Residue replacements in a nanobody against a phage gp6-like head-tail connector protein

A glutamate on a helix of the target, a phage gp6-like head-tail connector protein, faces hydroxyl side chains in CDR2 of a 125-residue nanobody binder. All structures and binding effects described here come from computation rather than measurement.

Target sequence: MVVTLKEAKQYLRVDSSDEDESIVQFMCTAECLILDVSRRSAEELEAYEDIVRTAELYAIAYLYEHREEANHRAMTETLKYLLFSVRKEAF

Starting binder: EVQLLESGGGEVQPGGSLRLSCAASGFTFSNAIMSWYRQAPGKQREWVSTITISGTTYYAESVKGRFTISRDNAKNTLYLQMSSLRAEDTAVYYCAKLEPPDPGGSGSSPARKYWGQGTLVTVKP

Computed backbone of the complex, before any changes:
């Protein structure tokens, strides 16, 4: 997507590489959710870089802070709000 | 059934290069997050690299700048191009498929990883 591991770590205020695998897993989860919520391909989302970046950082930070929770429905609902203007209507 | 088959391992001198391949079957490869891991003798398995559904790549600090992960969705194949190899890169390398998250689901199960049998890379001193 648009956020790099370095950017994610800066946003989370993480200085070491000890959590890199976990943070990458959160970044992968965020990518999957953004693709699902927006109903757009990664290529189509290139036109919406600022909104996508906001959504990515939100999801990554949410997962980092709530990694032990079983349900992340509040995060998903917020992603739907953030991506509303980007969302592709399905036939 | 998920099947992952690594190949391309072998012996190489320091500073050398190898390209690992992982043939995948039993799932829609283009929808999978794919990773490489490695396990040196007597050590825990460590993360090496990940490539996402969109093709974004991530690397552990120990391999950044030397290894390149890539995928070919038409061939259902994951690659790891290794260069500037060092003795500490000696390990069994594993291809891994990460289970996609369930958006809006219960989240009661952690993400599951599926593993190949591994391919040995030996960097001679």
């Amino acid at each position: 997507m648009v956020v790099t591991l370095k950017e994610a770590k800066q946003y989370l205020r993480v200085d070491s590489s000890d959590e890199d695998e976990s943070i990458v897993q959160f970044m992968c989860t965020a990518e999957c959710l953004i693709l699902d919520v927006s109903r757009r391909s990664a290529e189509e989302l290139e036109a919406y870089e600022d909104i996508v970046r906001t959504a990515e950082l939100y999801a990554i930070a949410y997962l980092y802070e709530h990694r032990e929770e079983a349900n992340h429905r509040a995060m998903t609902e917020t992603l739907k709000y953030l991506l509303f203007s980007v969302r592709k209507e399905a036939f | 059934e998920v099947q992952l088959l690594e190949s391309g391992g072998g012996e190489v001198q320091p500073g050398g290069s190898l390209r690992l391949s992982c043939a995948a079957s039993g799932f829609t490869f283009s929808n999978a997050i794919m990773s490489w891991y490695r396990q040196a003798p007597g050590k825990q398995r460590e993360w090496v690299s990940t490539i996402t559904i969109s093709g974004t790549t991530y690397y552990a600090e120990s391999v950044k700048g030397r290894f390149t992960i890539s995928r070919d969705n038409a061939k259902n194949t994951l690659y790891l191009q290794m260069s500037s190899l060092r003795a500490e890169d000696t390990a069994v390398y594993y291809c891994a498929k990460l289970e996609p998250p369930d958006p809006g689901g219960s989240g009661s199960s952690p993400a599951r990883k599926y593993w190949g049998q591994g391919t040995l890379v030996t960097v001679k001193p």

Numbering is sequential along each chain and follows no antibody scheme. The glutamate, target E31, is initially hydrogen-bonded to binder T52 and S54. Binder framework residues Y37, W47 and the neighbouring CDR2 cover the target helix around E21 and V24, I33 in CDR1 rests on target C28, and CDR3 reaches across target L33 to the loop at A70. Each step modifies the current lead, the best design so far.

In step 1, S54N in CDR2 with S108E in CDR3 is predicted to render the binder less potent than the starting design. Asparagine loses the serine's hydrogen bonds to target E31, and the pose shifts, while E108 only grazes target N71. The longer amide may be a poor substitute for a hydroxyl here. Neither replacement is kept.

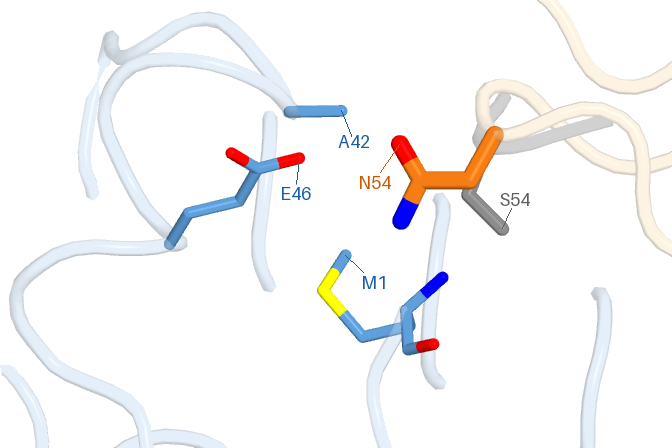
S54N near target M1, A42 and E46, with the old binder overlaid on the new pose, the old side chain gray, the new one orange and target residues blue. Throughout, dashed lines are the polar contacts of just the one model drawn; the text follows the consensus of the predictions, so the two can differ.

Should I33F, P103F and K113N be adopted in step 2, the target is expected to be held about equally tightly. F33 extends from target C28 to E31 and C32. In CDR3, F103 adds target T29 and M75 to L33, while N113 remains peripheral. The broader contact brings no evident net gain, and the lead stands.

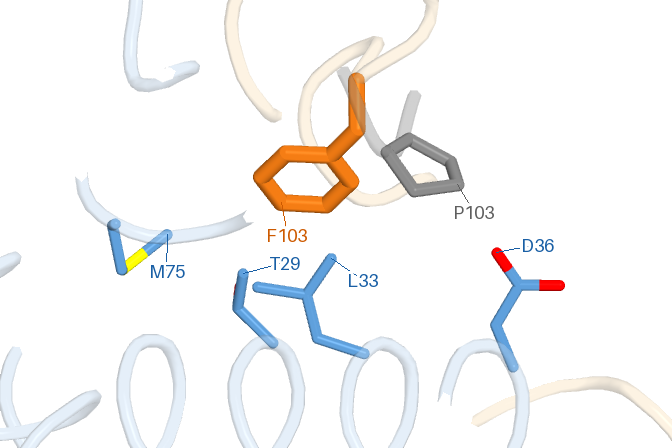
P103F beside target T29, L33, D36 and M75.

Predicted affinity for step 3, T50M in CDR2 with P103Y, is essentially unaltered. Methionine reaches target C28 as well as V24, and Y103 retains target L33 while its backbone bonds to T76. Larger side chains seem tolerated at these positions, but neither is carried forward.

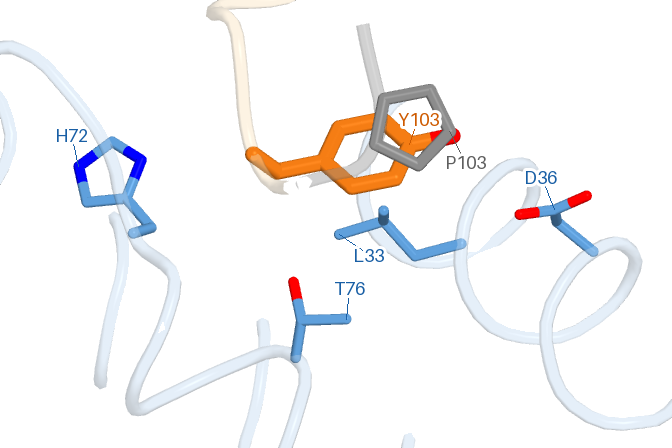
P103Y beside target L33, D36, H72 and T76.

In step 4, I33K with S106H greatly weakens predicted binding and is discarded. No reliable pose emerges, so the new contacts are unknown. Isoleucine had covered target C28, whereas S106 in CDR3 only skimmed A70 and N71. Burying a charge against cysteine is a plausible cost, although the histidine may contribute.

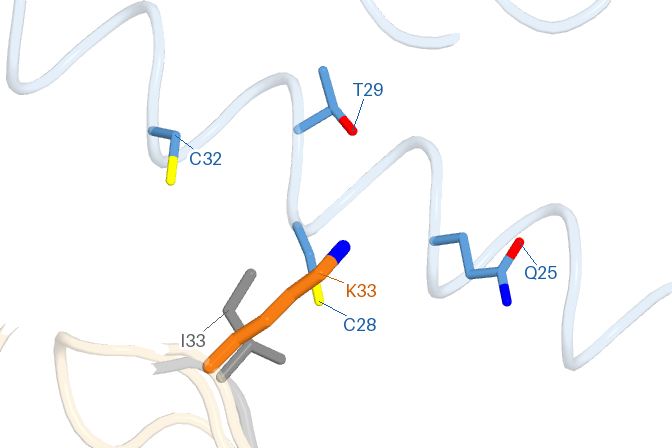
I33K with target Q25, C28, T29 and C32.

Step 5 concerns S54Y and, in CDR3, G105T. The pair hurts predicted binding. Tyrosine lies against target M1 and A42, and both it and binder T52 lack the earlier hydrogen bonds to E31. T105 merely brushes target H72. New CDR3 contacts elsewhere apparently fail to compensate, and the lead is unchanged.

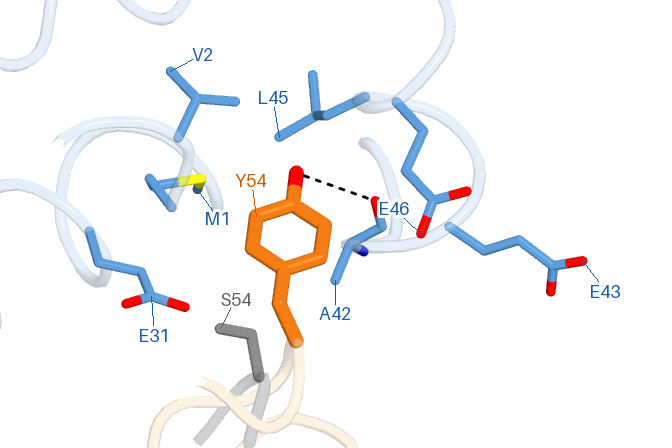
S54Y among target M1, E31, A42 and their neighbours.

Judged against the current lead, I53A, T56I and G107F in step 6 confer little change in computed binding. In CDR2, A53 gives up marginal contacts, and I56 exchanges a hydrogen bond to the target M1 backbone for packing. F107 in CDR3 keeps the backbone bond with target A70 and adds H72, while binder S54 loses its backbone bond to E31. Gains and losses may cancel, and none of the replacements is kept.

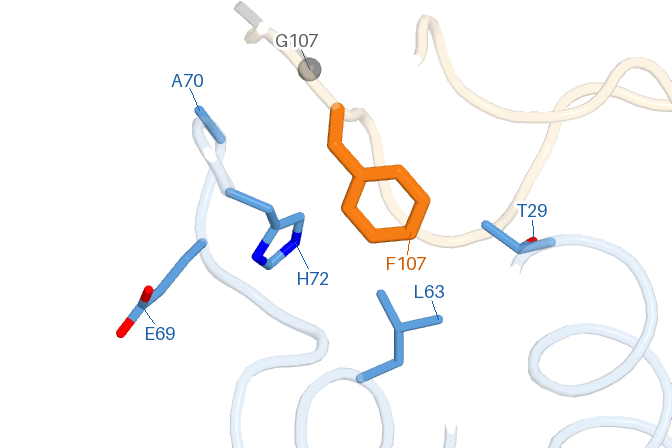
G107F near target T29, L63, E69, A70 and H72.

In step 7, S54R with G105A is expected to make the binder less potent. Although arginine could in principle pair with target E31, it settles against A42, and the E31 hydrogen bonds from binder positions 52 and 54 disappear. A105 has only glancing contacts. Geometry seems to matter more than complementary charge here, and the pair is dropped.

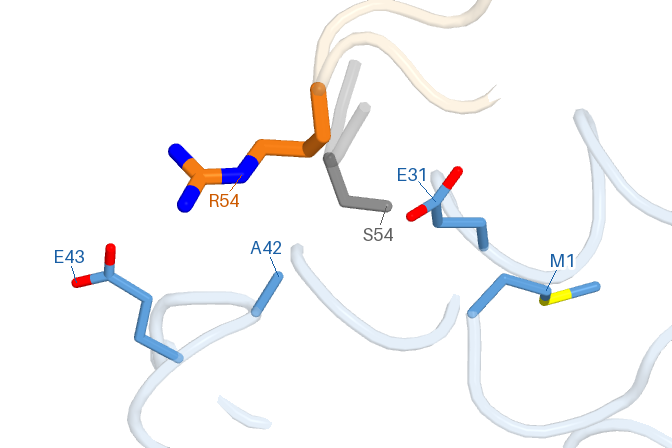
S54R near target M1, E31, A42 and E43.

With I53N and S106N in step 8, the target is predicted to be held more weakly, so the lead stands. N53 makes no lasting contact, and N106 only skirts the target from N71 to T76. Yet the pose shifts, and binder T52 and S54 lose their hydrogen bonds to E31, suggesting that peripheral replacements can disturb this network indirectly.

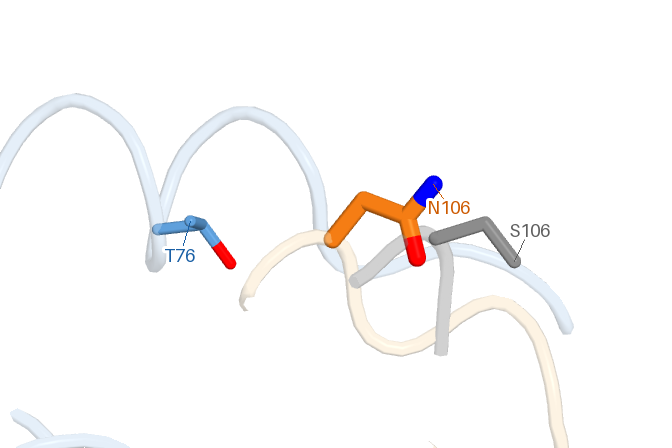
S106N near target T76, with the old binder overlaid on the new pose.

Computed affinity for step 9, which combines P100F, G104R and S109G in CDR3, is improved. Where proline had no stable contact, F100 lies against target Q25 and C28. R104 lightly approaches target D36, R73 and T76, G109 stays unengaged, and binder S54 gains a bond to the target M1 backbone. Added packing at position 100 is a plausible cause, though it is not isolated. This design becomes the current lead.

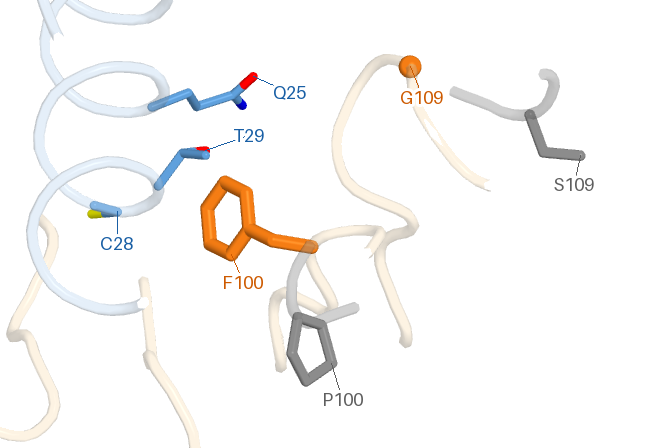
P100F and S109G with target Q25, C28 and T29.

In step 10, P103L with K113F leaves modelled binding about the same. Leucine rests on target L33 as proline does, and F113, like the lysine before it, scarcely reaches target Q25. The similar contacts fit the similar result, and the step 9 design remains the lead.

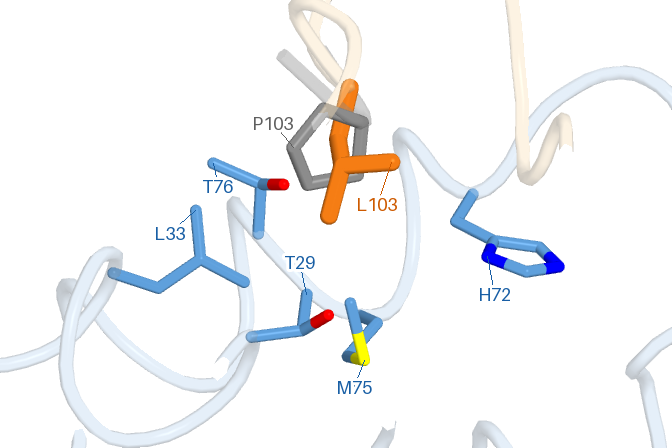
P103L among target T29, L33, H72, M75 and T76.

Step 11 turns to T56V and R104D, which together hurt predicted binding. Valine lacks the threonine hydroxyl, and the bond to the target M1 backbone is lost. D104 gains a backbone bond to target R73 but brings a negative charge near D36. Either change could be responsible, and both are dropped.

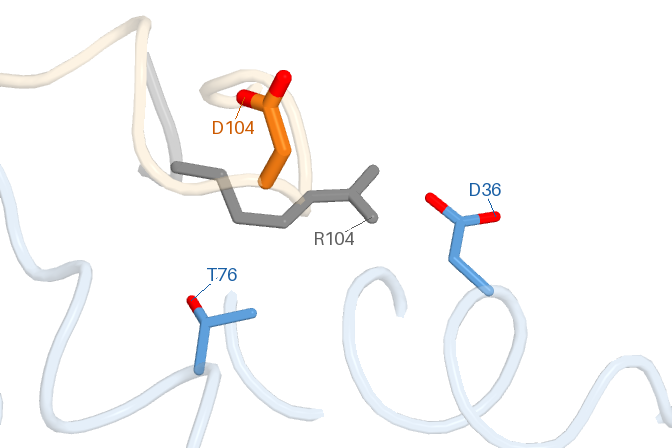
R104D near target D36 and T76.

Relative to the current lead, F100M with S108N in step 12 confers improved predicted binding and is carried forward. Methionine preserves contact with target Q25 and C28, while N108 has no consistent partner, so the replaced residues' own contacts do not explain the gain. The loop may instead sit better as a whole. Binder P103 gains target T29, the A111 backbone bonds to target Q25, and in this new lead R104 forms a salt bridge with target D36.

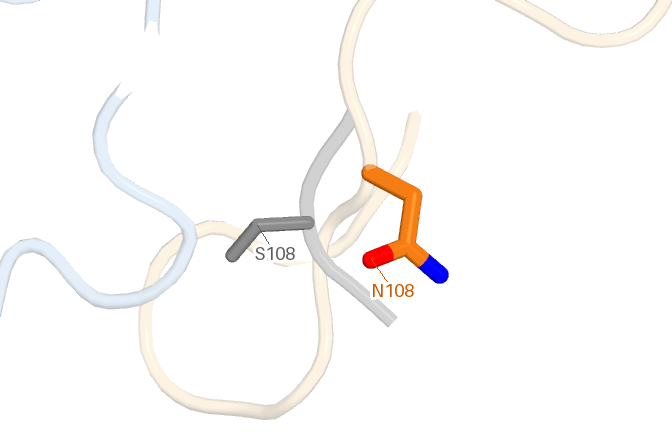
S108N, with the old binder overlaid on the new pose and no target residue close enough to draw.

In step 13, P103L with R104S is modelled as rendering the binder less potent. Serine gives up the salt bridge to target D36 and the packing against L33 and T76. L103 contacts target L33 and D36 but loses T29, M75 and H72, including the backbone bond. Because leucine was tolerated in step 10, loss of arginine is the likelier cause, although the lead has since changed. Neither replacement is kept.

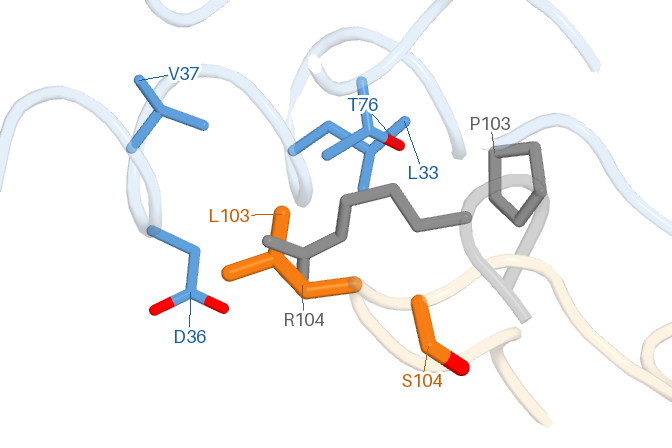
P103L and R104S near target L33, D36, V37 and T76, with the old binder overlaid on the new pose.

Should R104G and N108S be adopted in step 14, a weaker hold on the target is expected. Both restore starting residues. Glycine has no side chain to pair with target D36, S108 only grazes A70 and N71, and binder M100 leaves target Q25 and C28. The arginine may help position the whole loop, and the lead is retained.

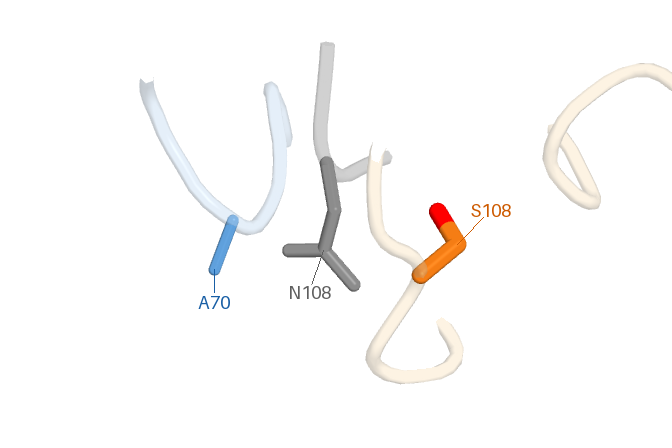
N108S near target A70, with the old binder overlaid on the new pose.

Predicted affinity for I53H, S54K and R104Y in step 15 is severely compromised. The pose shifts, binder positions 52 to 54 lose their hydrogen bonds to target E31, and K54 moves against A42. Y104 holds no stable contact in place of the D36 salt bridge. Disrupting both polar sites at once may explain the size of the loss, and the variant is discarded.

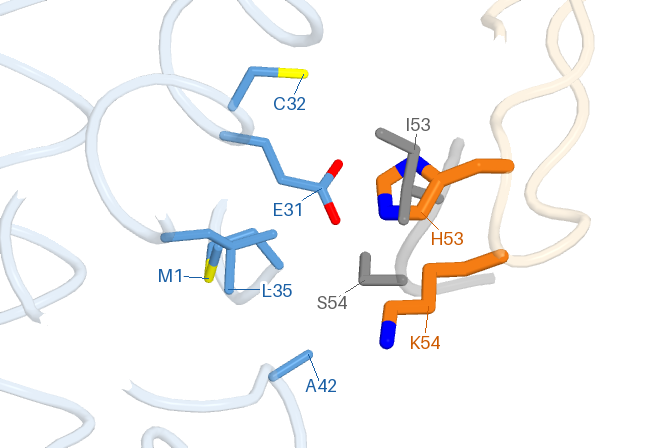
S54K and I53H near target M1, E31, C32, L35 and A42.

In step 16, P103L, R104G and N108S together weaken computed binding and are not retained. Of the proline's target partners, leucine keeps only L33, and glycine again removes the D36 salt bridge. Binder M100 and A111 also lose their hold on target Q25, consistent with a general loosening of CDR3.

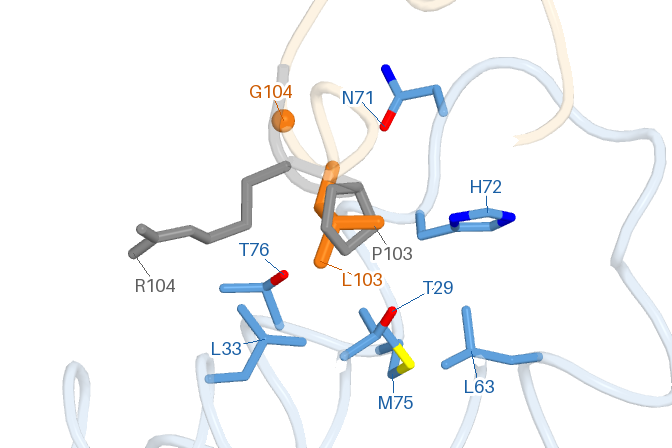
P103L and R104G with target T29, L33, H72, T76 and their neighbours.

Step 17 pairs R104G with A111P, also in CDR3. The combination hurts predicted binding, and the lead stands. Besides the lost salt bridge, the backbone bond from position 111 to target Q25 disappears, possibly because proline lacks an amide hydrogen and constrains the chain. The recurring loss without R104 points toward arginine, though it is never replaced alone.

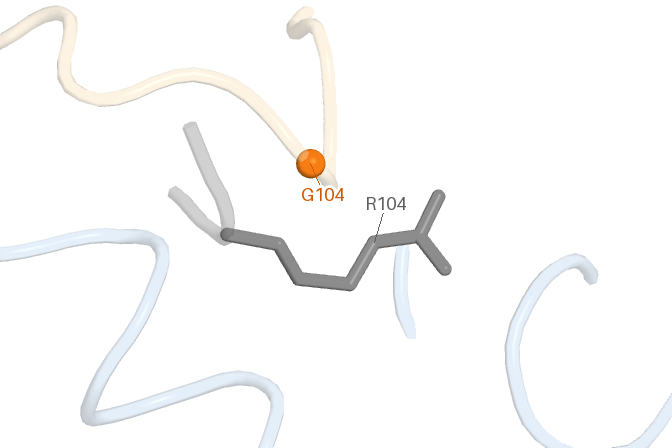
R104G, with the old binder overlaid on the new pose and no target residue close enough to draw.

Compared with the current lead, S54F and G105A in step 18 confer greatly diminished predicted binding. Phenylalanine presses against target E31 and L35 without the serine's hydrogen bonds to E31 and M1, and binder T56 also loses its bond to M1. A105 stays marginal. Covering a carboxylate with a nonpolar ring probably costs more than a new salt bridge from binder K113 to target E21 returns. The pair is dropped.

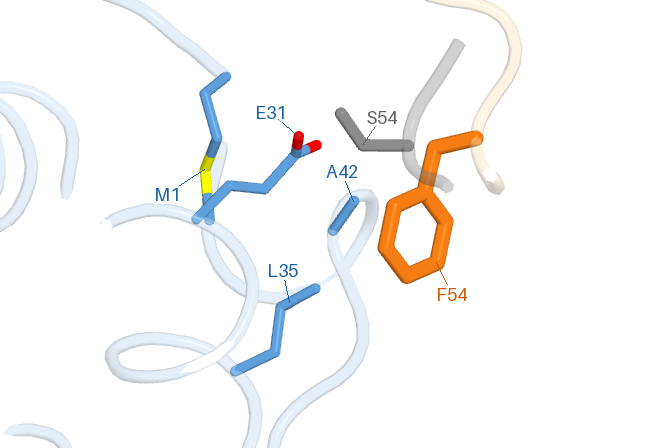
S54F near target M1, E31, L35 and A42.

In step 19, I33F with T52S is predicted to render the binder more potent, and both are kept. F33 spreads from target C28 to E31 and C32, while S52 retains the hydrogen bond to E31 without the threonine's packing. Binder M100 gains target C32, and P103 and N108 reach target L63. Since I33F brought no net gain with different partners in step 2, its value may depend on the smaller serine or the remodelled CDR3.

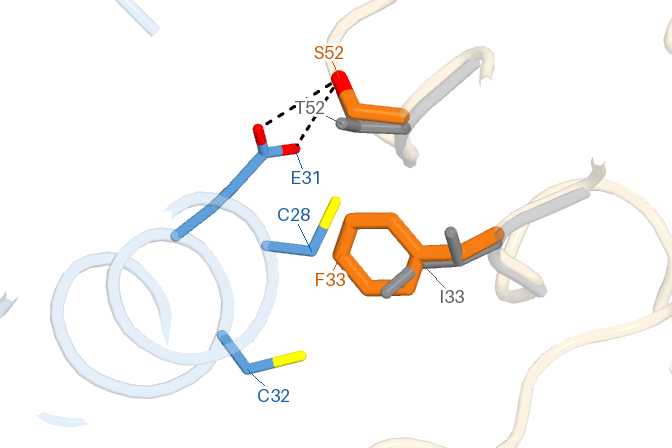
I33F and T52S beside target C28, E31 and C32.

The step 19 design is the best overall, with a confidently modelled interface and far better predicted binding than the start. It carries I33F, T52S, P100M, G104R, S108N and S109G.

Final binder: EVQLLESGGGEVQPGGSLRLSCAASGFTFSNAFMSWYRQAPGKQREWVSTISISGTTYYAESVKGRFTISRDNAKNTLYLQMSSLRAEDTAVYYCAKLEMPDPRGSGNGPARKYWGQGTLVTVKP

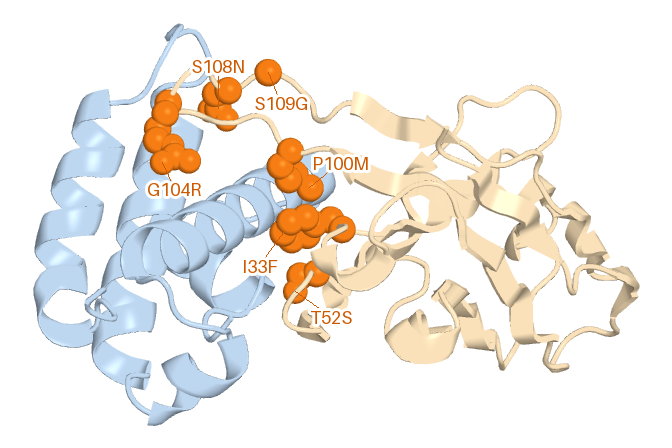
The whole final complex, with the target pale blue, the binder pale orange and side chains that differ from the start as orange spheres.

The predictions favor small hydroxyl side chains at binder positions 52 and 54 to bond with target E31, supported by T56 at the target M1 backbone. They also favor hydrophobic cover of target C28 and C32 by F33 and M100, beside the unvaried aromatics Y37, W47 and Y58 along target D20 to M27. In CDR3, the preferred arrangement has P103 between target L33 and H72, arginine at 104 paired with D36, N108 against L63, and backbone bonds to Q25 and A70. Because replacements always come in groups, these individual preferences remain inferences. Extra bulk at binder positions 50, 103 and 107 shows no net benefit, and the predictions argue against larger residues at 54, lysine at 33 and removal of the arginine at 104.